Client: Which surface of the target does this antibody Fv cover? The target is a sigma-70 family RNA polymerase sigma factor from Bacillota.

Target sequence: MIYSNEEIELTLNLYSIAKSHIDKLNQKKQIERLEDFNKYEKNDYLYYLHIISIVNNWVKELLPDELEIITLRNFEKMSFDLISIHVGYANHSSIIRKYRKIIDKVRKMNDE

Starting binder: VH: EVQLVESGGGLVQPGGSLRLSCAASGFIINTETMNWVRQAPGKGLEWVGEIRWKPKTDTTHYAESVKGRFTISRDDSKNSLYLQMNSLKTEDTAVYYCAREIFEILAKNSGLLDFDPWGQGTTVTVSS VL: DIVMTQTPLSLSVTPGQPASISCKSSQSLLYSNGNTYLNWVLQKPGQSPQRLIYEVSNRASGVPDRFSGSGSGTDFTLKISRVEAEDVGVYYCMQTDTYLTFGQGTKLEIK

The two are predicted to dock like this:
Amino acid sequence: MIYSNEEIELTLNLYSIAKSHIDKLNQKKQIERLEDFNKYEKNDYLYYLHIISIVNNWVKELLPDELEIITLRNFEKMSFDLISIHVGYANHSSIIRKYRKIIDKVRKMNDE
Amino acid sequence: EVQLVESGGGLVQPGGSLRLSCAASGFIINTETMNWVRQAPGKGLEWVGEIRWKPKTDTTHYAESVKGRFTISRDDSKNSLYLQMNSLKTEDTAVYYCAREIFEILAKNSGLLDFDPWGQGTTVTVSS
Amino acid sequence: DIVMTQTPLSLSVTPGQPASISCKSSQSLLYSNGNTYLNWVLQKPGQSPQRLIYEVSNRASGVPDRFSGSGSGTDFTLKISRVEAEDVGVYYCMQTDTYLTFGQGTKLEIK
């Protein structure tokens, strides 16, 4: 499966949403097993677990500073201006450049 | 609840074959990195091998002691991991565990790499 | 292959007393992402392995704060500040940097 940079970003942006949905489904059903869900709940549960697993495979290869940027940007939805201040970059142009390199690094992981 | 249950252990003669299964519930196995770990009677834990998700095809790696004799695979439709053991030897006698590698983002810029859950184990005895 | 060496292999402790277990790796466990992939696992009698400490010093969920890990590079230590009866079992250090390798295990018993 080959991902574009846009698909990588979309998938990363879904991570926090997927975790929230998994938490809600677990609380609502208090279930031990997937077969206890109805058809639609099972499909949603499996989809969100898949997103979480893919993102985890990607981010475990990132350097600590790279993981921080992804966490702030894609999981916490922070603006690049705020991220640059938070991580000590001079301006958001520098943080955007770093972010684009991280996305490209993740995309290249999927080419292999 | 996230769970792994091993099965398929038993008594087999040297040179024989056996296939172990590891059924996953509470998560999807197909994109996870899964491991087999064994423990000989009265001994410590020994890594057997892993299956690692890749976009095109999974990759597998094995301990030198089992390379060429053991094969790890998985079946997405059954959400199950398998260990095919061929040319079994008496030193393969052990409890066999499956375990999921997990990665969790800690606060800020730290990541967890650990193994959870572990299965309860299935016993393989290789004896003449 | 990375070799993990634990000392001692057996430890008998009076309840309430501290315990310390050493783990040495044959090479640095510092991964290219800046993380040090040294974990500790506990196997209680008759049970499967369970998480204890991950990435040198972080306690897994539900692990009491009397357990602590420290170290860097090739030398690591697990400490139990006050041993309790429920702490009996075999403690393994394990590296997750290049595949998975375990120390020999340290059996903790109560005097």

Consultant: A mostly helical surface. The first heavy-chain loop, CDR-H1, lies against L46, H50 and S53, while CDR-H3 covers Y15, V59, K60 and F75. The light chain reaches E61. Binder residues carry H: or L:, target residues have no prefix, and numbering is sequential along each chain. All structures and outcomes here are computed predictions, unverified by measurement.

Client: In CDR-H1, H:T31 hydrogen-bonds to S53 and N57. Should I expect H:T31Y to leave binding intact, or change it?

Consultant: Change it, for the better, by prediction, so this design becomes the template for further edits. The tyrosine rests against L46, L49 and H50. The binder shifts, bringing H:I28 to Y45 and H:W53 to H50 and S53, while H:P55 leaves M1 and N110. Covering the leucines with a broad ring probably outweighs the lost hydrogen bonds.

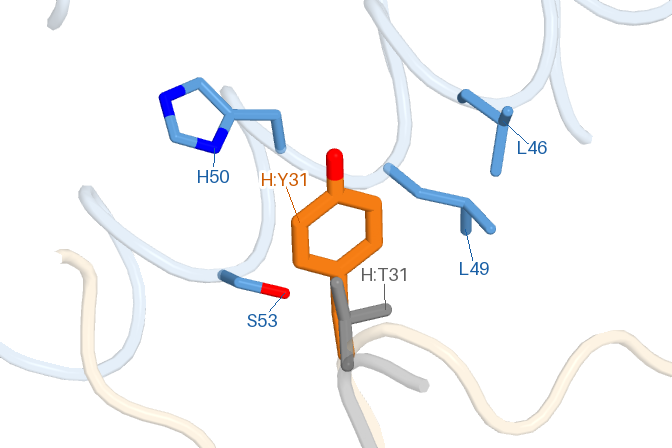
H:T31Y beside L46, L49, H50 and S53, with the old side chain gray, the new one orange and target residues blue. Here and below, any dashes link polar atoms that lie close in one sampled model; the description keeps to bonds found in a majority of the models.

Client: Nearby H:F27 has no steady target contact. True or false: H:F27L changes the template's binding very little.

Consultant: False; predicted binding deteriorates, and no reliable pose emerges. Target contacts don't explain this, though the phenylalanine may support the shape of CDR-H1.

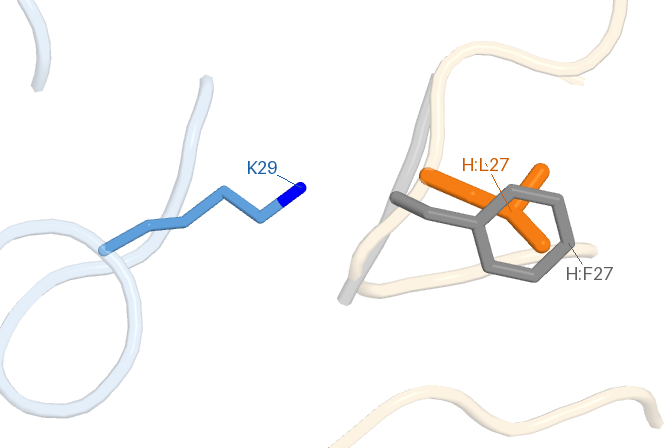
H:F27L, shown with target residue K29.

Client: H:N30 grazes L46, and H:Y31 covers L46, L49 and H50. Should I prioritize H:N30Y+H:Y31L when choosing binders to make?

Consultant: No, deprioritize it; expected binding falls, and the binder's placement is uncertain. A ring one position earlier may be no substitute for H:Y31, but either edit could be responsible.

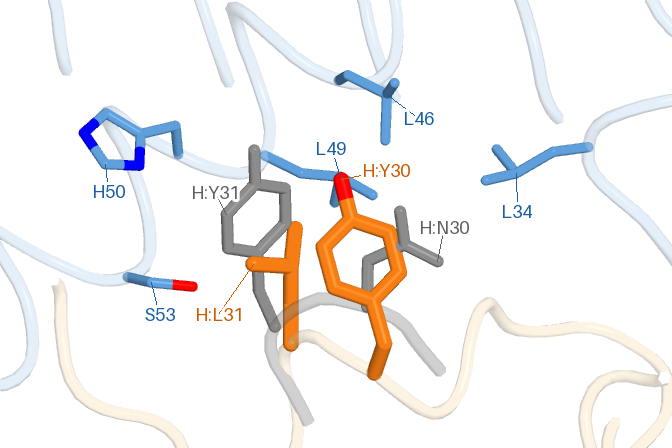
H:N30Y+H:Y31L with L34, L46, L49, H50 and S53.

Client: In CDR-L1, L:Y31 lies against E61 and hydrogen-bonds to it. Any binding penalty from L:Y31D?

Consultant: Yes, a large predicted penalty, with no dependable pose to inspect. Aspartate removes the ring and would put a negative charge near E61, so repulsion is a plausible cause.

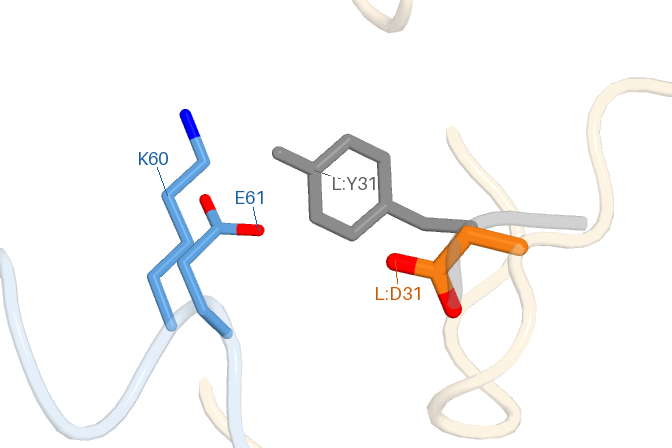
L:Y31D beside K60 and E61.

Client: In CDR-H3, H:I105 touches Y15, V59, L67 and F75. Imagine a design differing from the template only by H:I105H. How would its affinity compare?

Consultant: Lower predicted affinity. The new contacts are unresolved, but that hydrophobic patch probably suits isoleucine better than a polar imidazole ring.

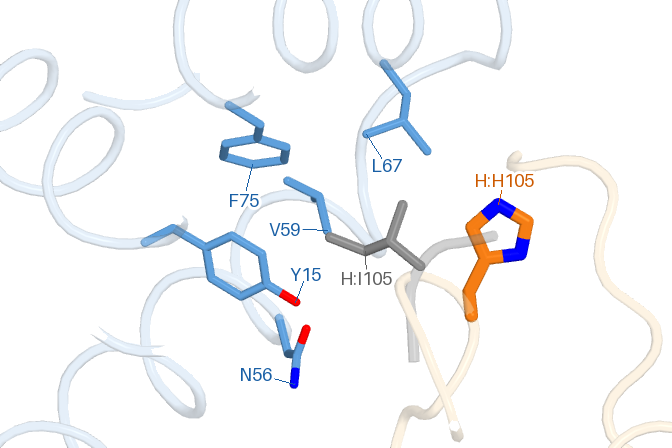
H:I105H among Y15, N56, V59, L67 and F75.

Client: L:N33, in CDR-L1, touches K60 and hydrogen-bonds to its backbone. Would L:N33D leave binding intact, or change it?

Consultant: Change it, much for the worse, in the prediction, and the pose is unclear. Despite the nearby lysine, an acid seems unwelcome. Aspartate cannot donate a hydrogen bond as asparagine does, and its charge might repel a backbone carbonyl or E61.

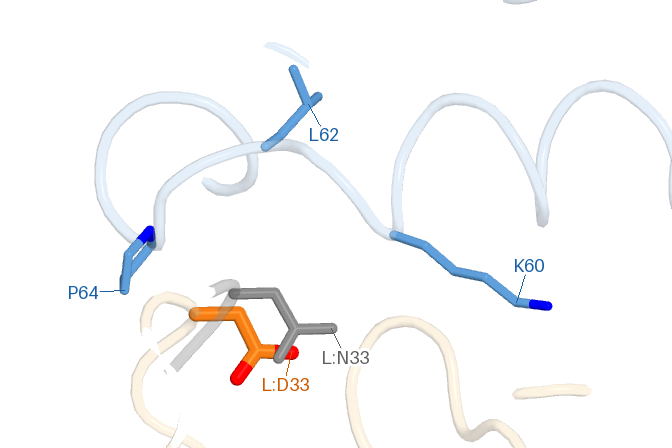
L:N33D with K60, L62 and P64.

Client: H:G26, in CDR-H1, just brushes K29. True or false: H:G26S changes binding very little.

Consultant: True, as modelled, and the template stays. Serine gains a backbone hydrogen bond with K29, which may merely replace one with water.

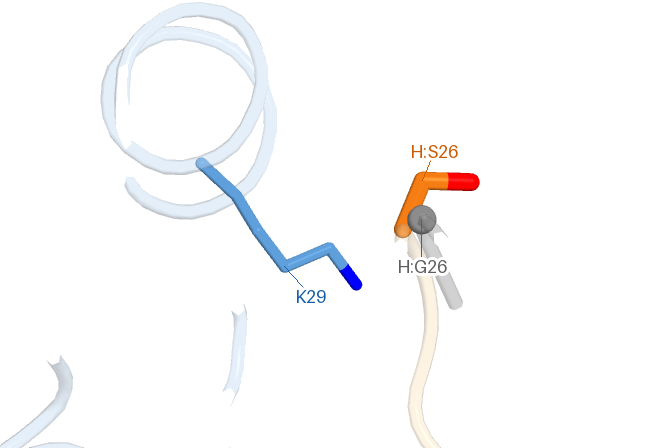
H:G26S next to K29.

Client: H:Y31 sits on L46, L49 and H50, while L:Y31 bonds to E61. Should I prioritize H:Y31T+L:Y31D?

Consultant: No; predicted binding falls sharply, leaving no trustworthy pose. This undoes the helpful heavy-chain tyrosine and repeats an aspartate that is very costly alone, so both probably contribute.

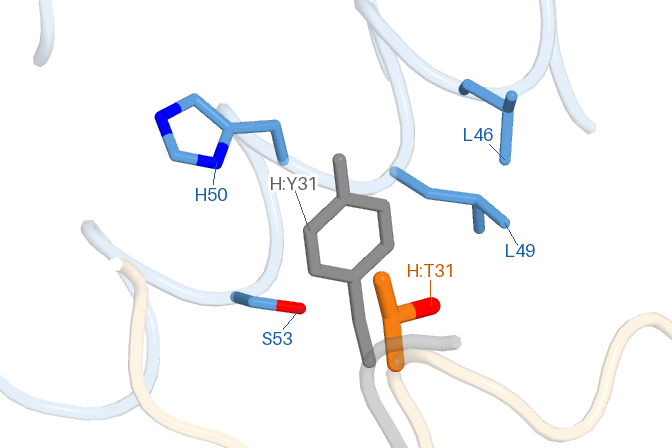
The H:Y31T edit with L46, L49, H50 and S53.

Client: In CDR-H2, H:W53 contacts H50, S53 and I54. Any binding penalty from H:W53Y?

Consultant: None; it's a predicted bonus, and this becomes the template. Tyrosine stays against H50 and I54, hydrogen-bonds to H50 and makes a backbone hydrogen bond with N57. H:Y31 adds a backbone hydrogen bond with S53, H:P55 meets I54, and H:K56 reaches M1. The smaller, hydroxyl-bearing ring seems to fit this partly polar surface better.

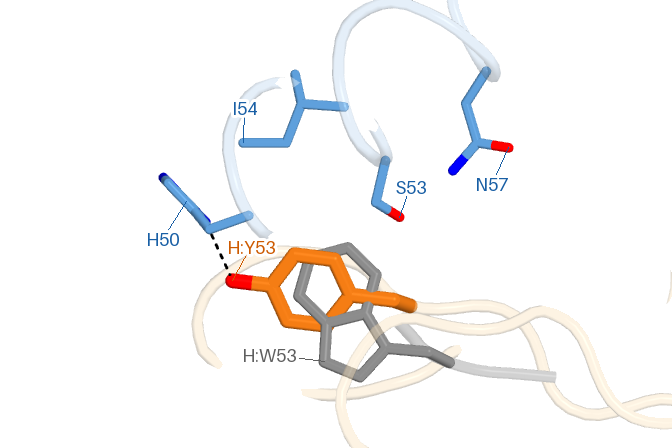
H:W53Y with H50, S53, I54 and N57.

Client: H:Y31 now contacts L46, L49, H50 and S53, and H:I105 contacts Y15, V59 and L67. Imagine the template with H:Y31D+H:I105Q. How would its affinity compare?

Consultant: Lower computed affinity. Aspartate hydrogen-bonds to H50 and makes a backbone bond with N57 but leaves both leucines, while glutamine keeps only L67. The binder shifts, and H:I28 loses L34, Y45 and L49. New polar contacts apparently don't repay the lost hydrophobic ones, though each edit's share is unknown.

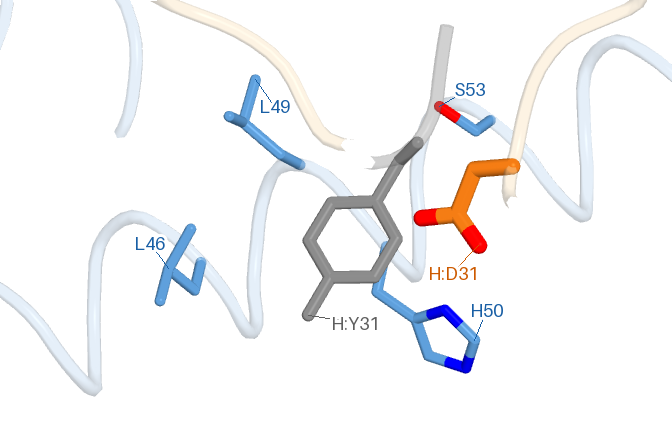
The H:Y31D edit beside L46, L49, H50 and S53.

Client: H:F103, in CDR-H3, lies across N56, V59 and K60, and H:Y31 still covers the leucines, H50 and S53. Should I expect H:Y31I+H:F103K to preserve binding, or change it?

Consultant: Change it, for the worse, by prediction. Isoleucine touches H50 and S53 but misses the leucines, and lysine retains only K60, a like charge. In the shifted pose H:L106 reaches Y15 and V59, but H:Y53 loses its bond to H50. Removing either ring could account for the decline.

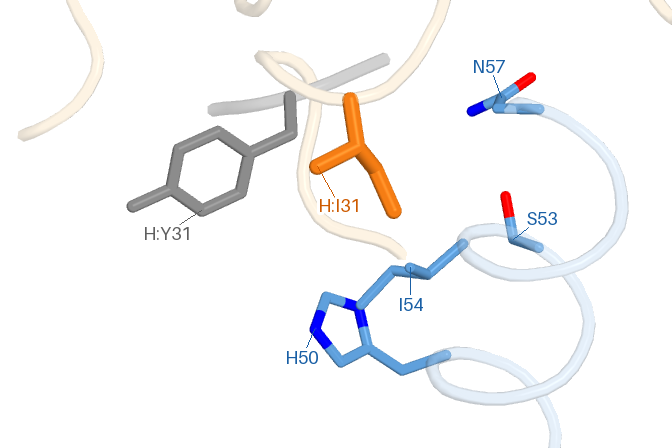
The H:Y31I edit with H50, S53, I54 and N57.

Client: H:N109, in CDR-H3, skims P64, and L:N33 bonds to the backbone of K60. True or false: H:N109F+L:N33W changes binding very little.

Consultant: False; predicted binding improves, and both edits enter the template. Phenylalanine settles against E68 and T71, whereas tryptophan only grazes P64. The light chain's hydrogen bonds to K60 and E61 disappear, so neither looks essential, and H:I105 loses V59. The added CDR-H3 packing may drive the gain, but neither edit appears alone.

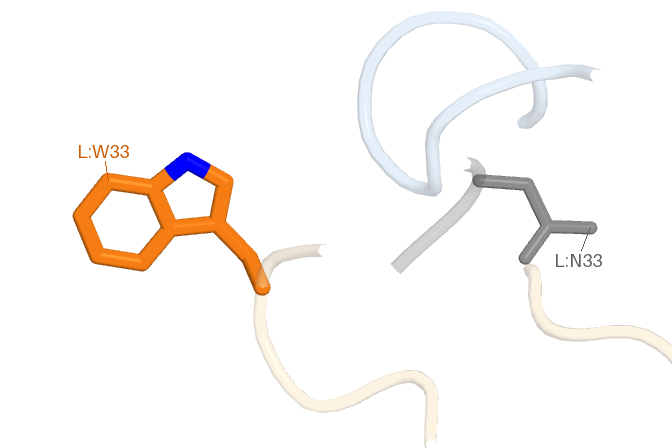
The L:N33W edit, with no target residue close enough to draw.

Client: H:I105 now touches L67 and F75, and H:F109 touches E68 and T71. Should I prioritize H:I105R+H:F109L?

Consultant: No, deprioritize it; expected binding drops steeply, with no credible pose. Arginine would bring charge into a hydrophobic patch, and leucine offers less surface than phenylalanine. Either or both could matter.

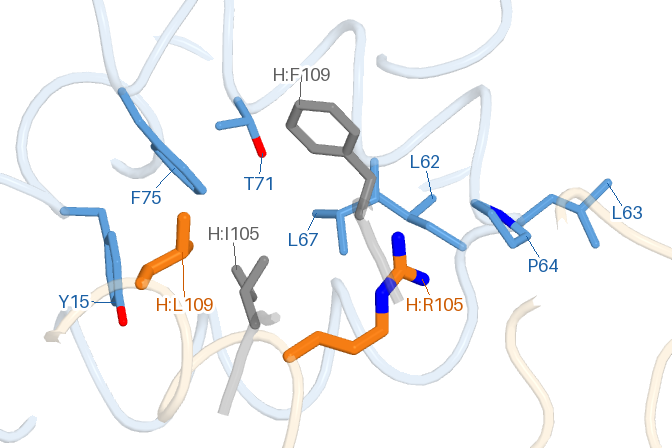
H:I105R+H:F109L with target residues including Y15, P64, L67, T71 and F75.

Client: In this template, H:Y31 rests on L49 and H50 and makes a backbone hydrogen bond with S53. Any penalty from H:Y31Q?

Consultant: Yes, a large predicted penalty. Glutamine keeps H50 and the backbone bond but loses L49, suggesting that the ring's hydrophobic reach is what counts here.

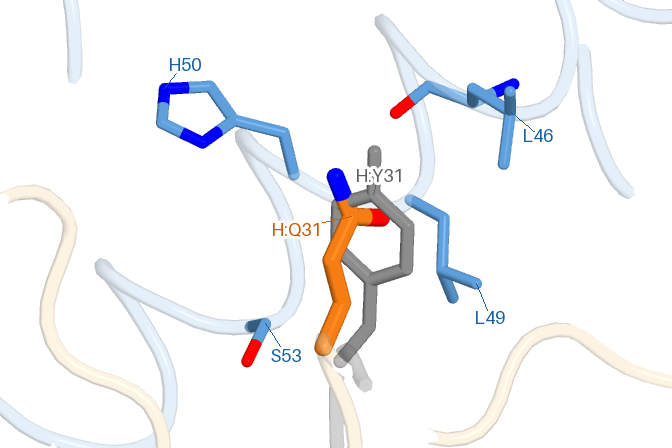
H:Y31Q beside L46, L49, H50 and S53.

Client: Which design ranks highest overall?

Consultant: The one carrying H:T31Y+H:W53Y+H:N109F+L:N33W. It is predicted to bind far better than the start, with moderate confidence in its modelled interface.

Its sequence: VH: EVQLVESGGGLVQPGGSLRLSCAASGFIINYETMNWVRQAPGKGLEWVGEIRYKPKTDTTHYAESVKGRFTISRDDSKNSLYLQMNSLKTEDTAVYYCAREIFEILAKFSGLLDFDPWGQGTTVTVSS VL: DIVMTQTPLSLSVTPGQPASISCKSSQSLLYSWGNTYLNWVLQKPGQSPQRLIYEVSNRASGVPDRFSGSGSGTDFTLKISRVEAEDVGVYYCMQTDTYLTFGQGTKLEIK

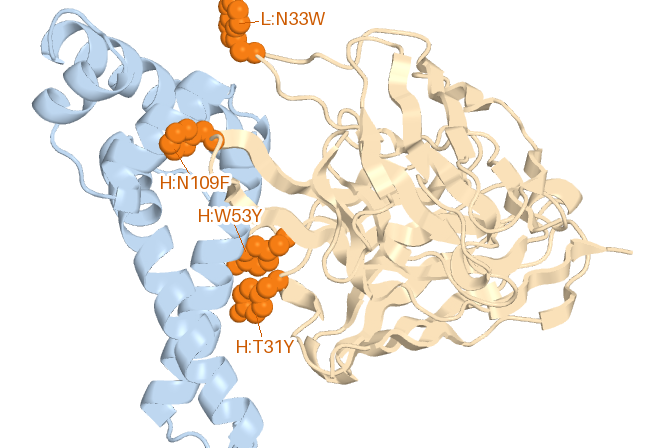
The whole final complex, with the target pale blue, the binder pale orange and side chains that differ from the start as orange spheres.

Client: What does this target want from a binder?

Consultant: The predictions favor tyrosine at H:31, covering L49 and H50, and at H:53, combining packing with a hydrogen bond to H50. They also favor a hydrophobic CDR-H3: H:F103 on N56, V59 and K60, H:I105 on L67 and F75, and H:F109 on E68 and T71, accompanied by L:W33. The evidence for those two phenylalanines and the tryptophan comes only from paired edits. Around them, H:I28 covers Y45 and L49, and salt bridges join H:E101 to K60 and H:E104 to K19, though no edit probes these.

The predictions argue against smaller, nonaromatic residues at H:31, polar or charged ones at H:105, and aspartate at L:31 or L:33. They also favor keeping H:F27, even without a steady target contact, and preserving hydrophobic coverage over trading it for extra hydrogen bonds.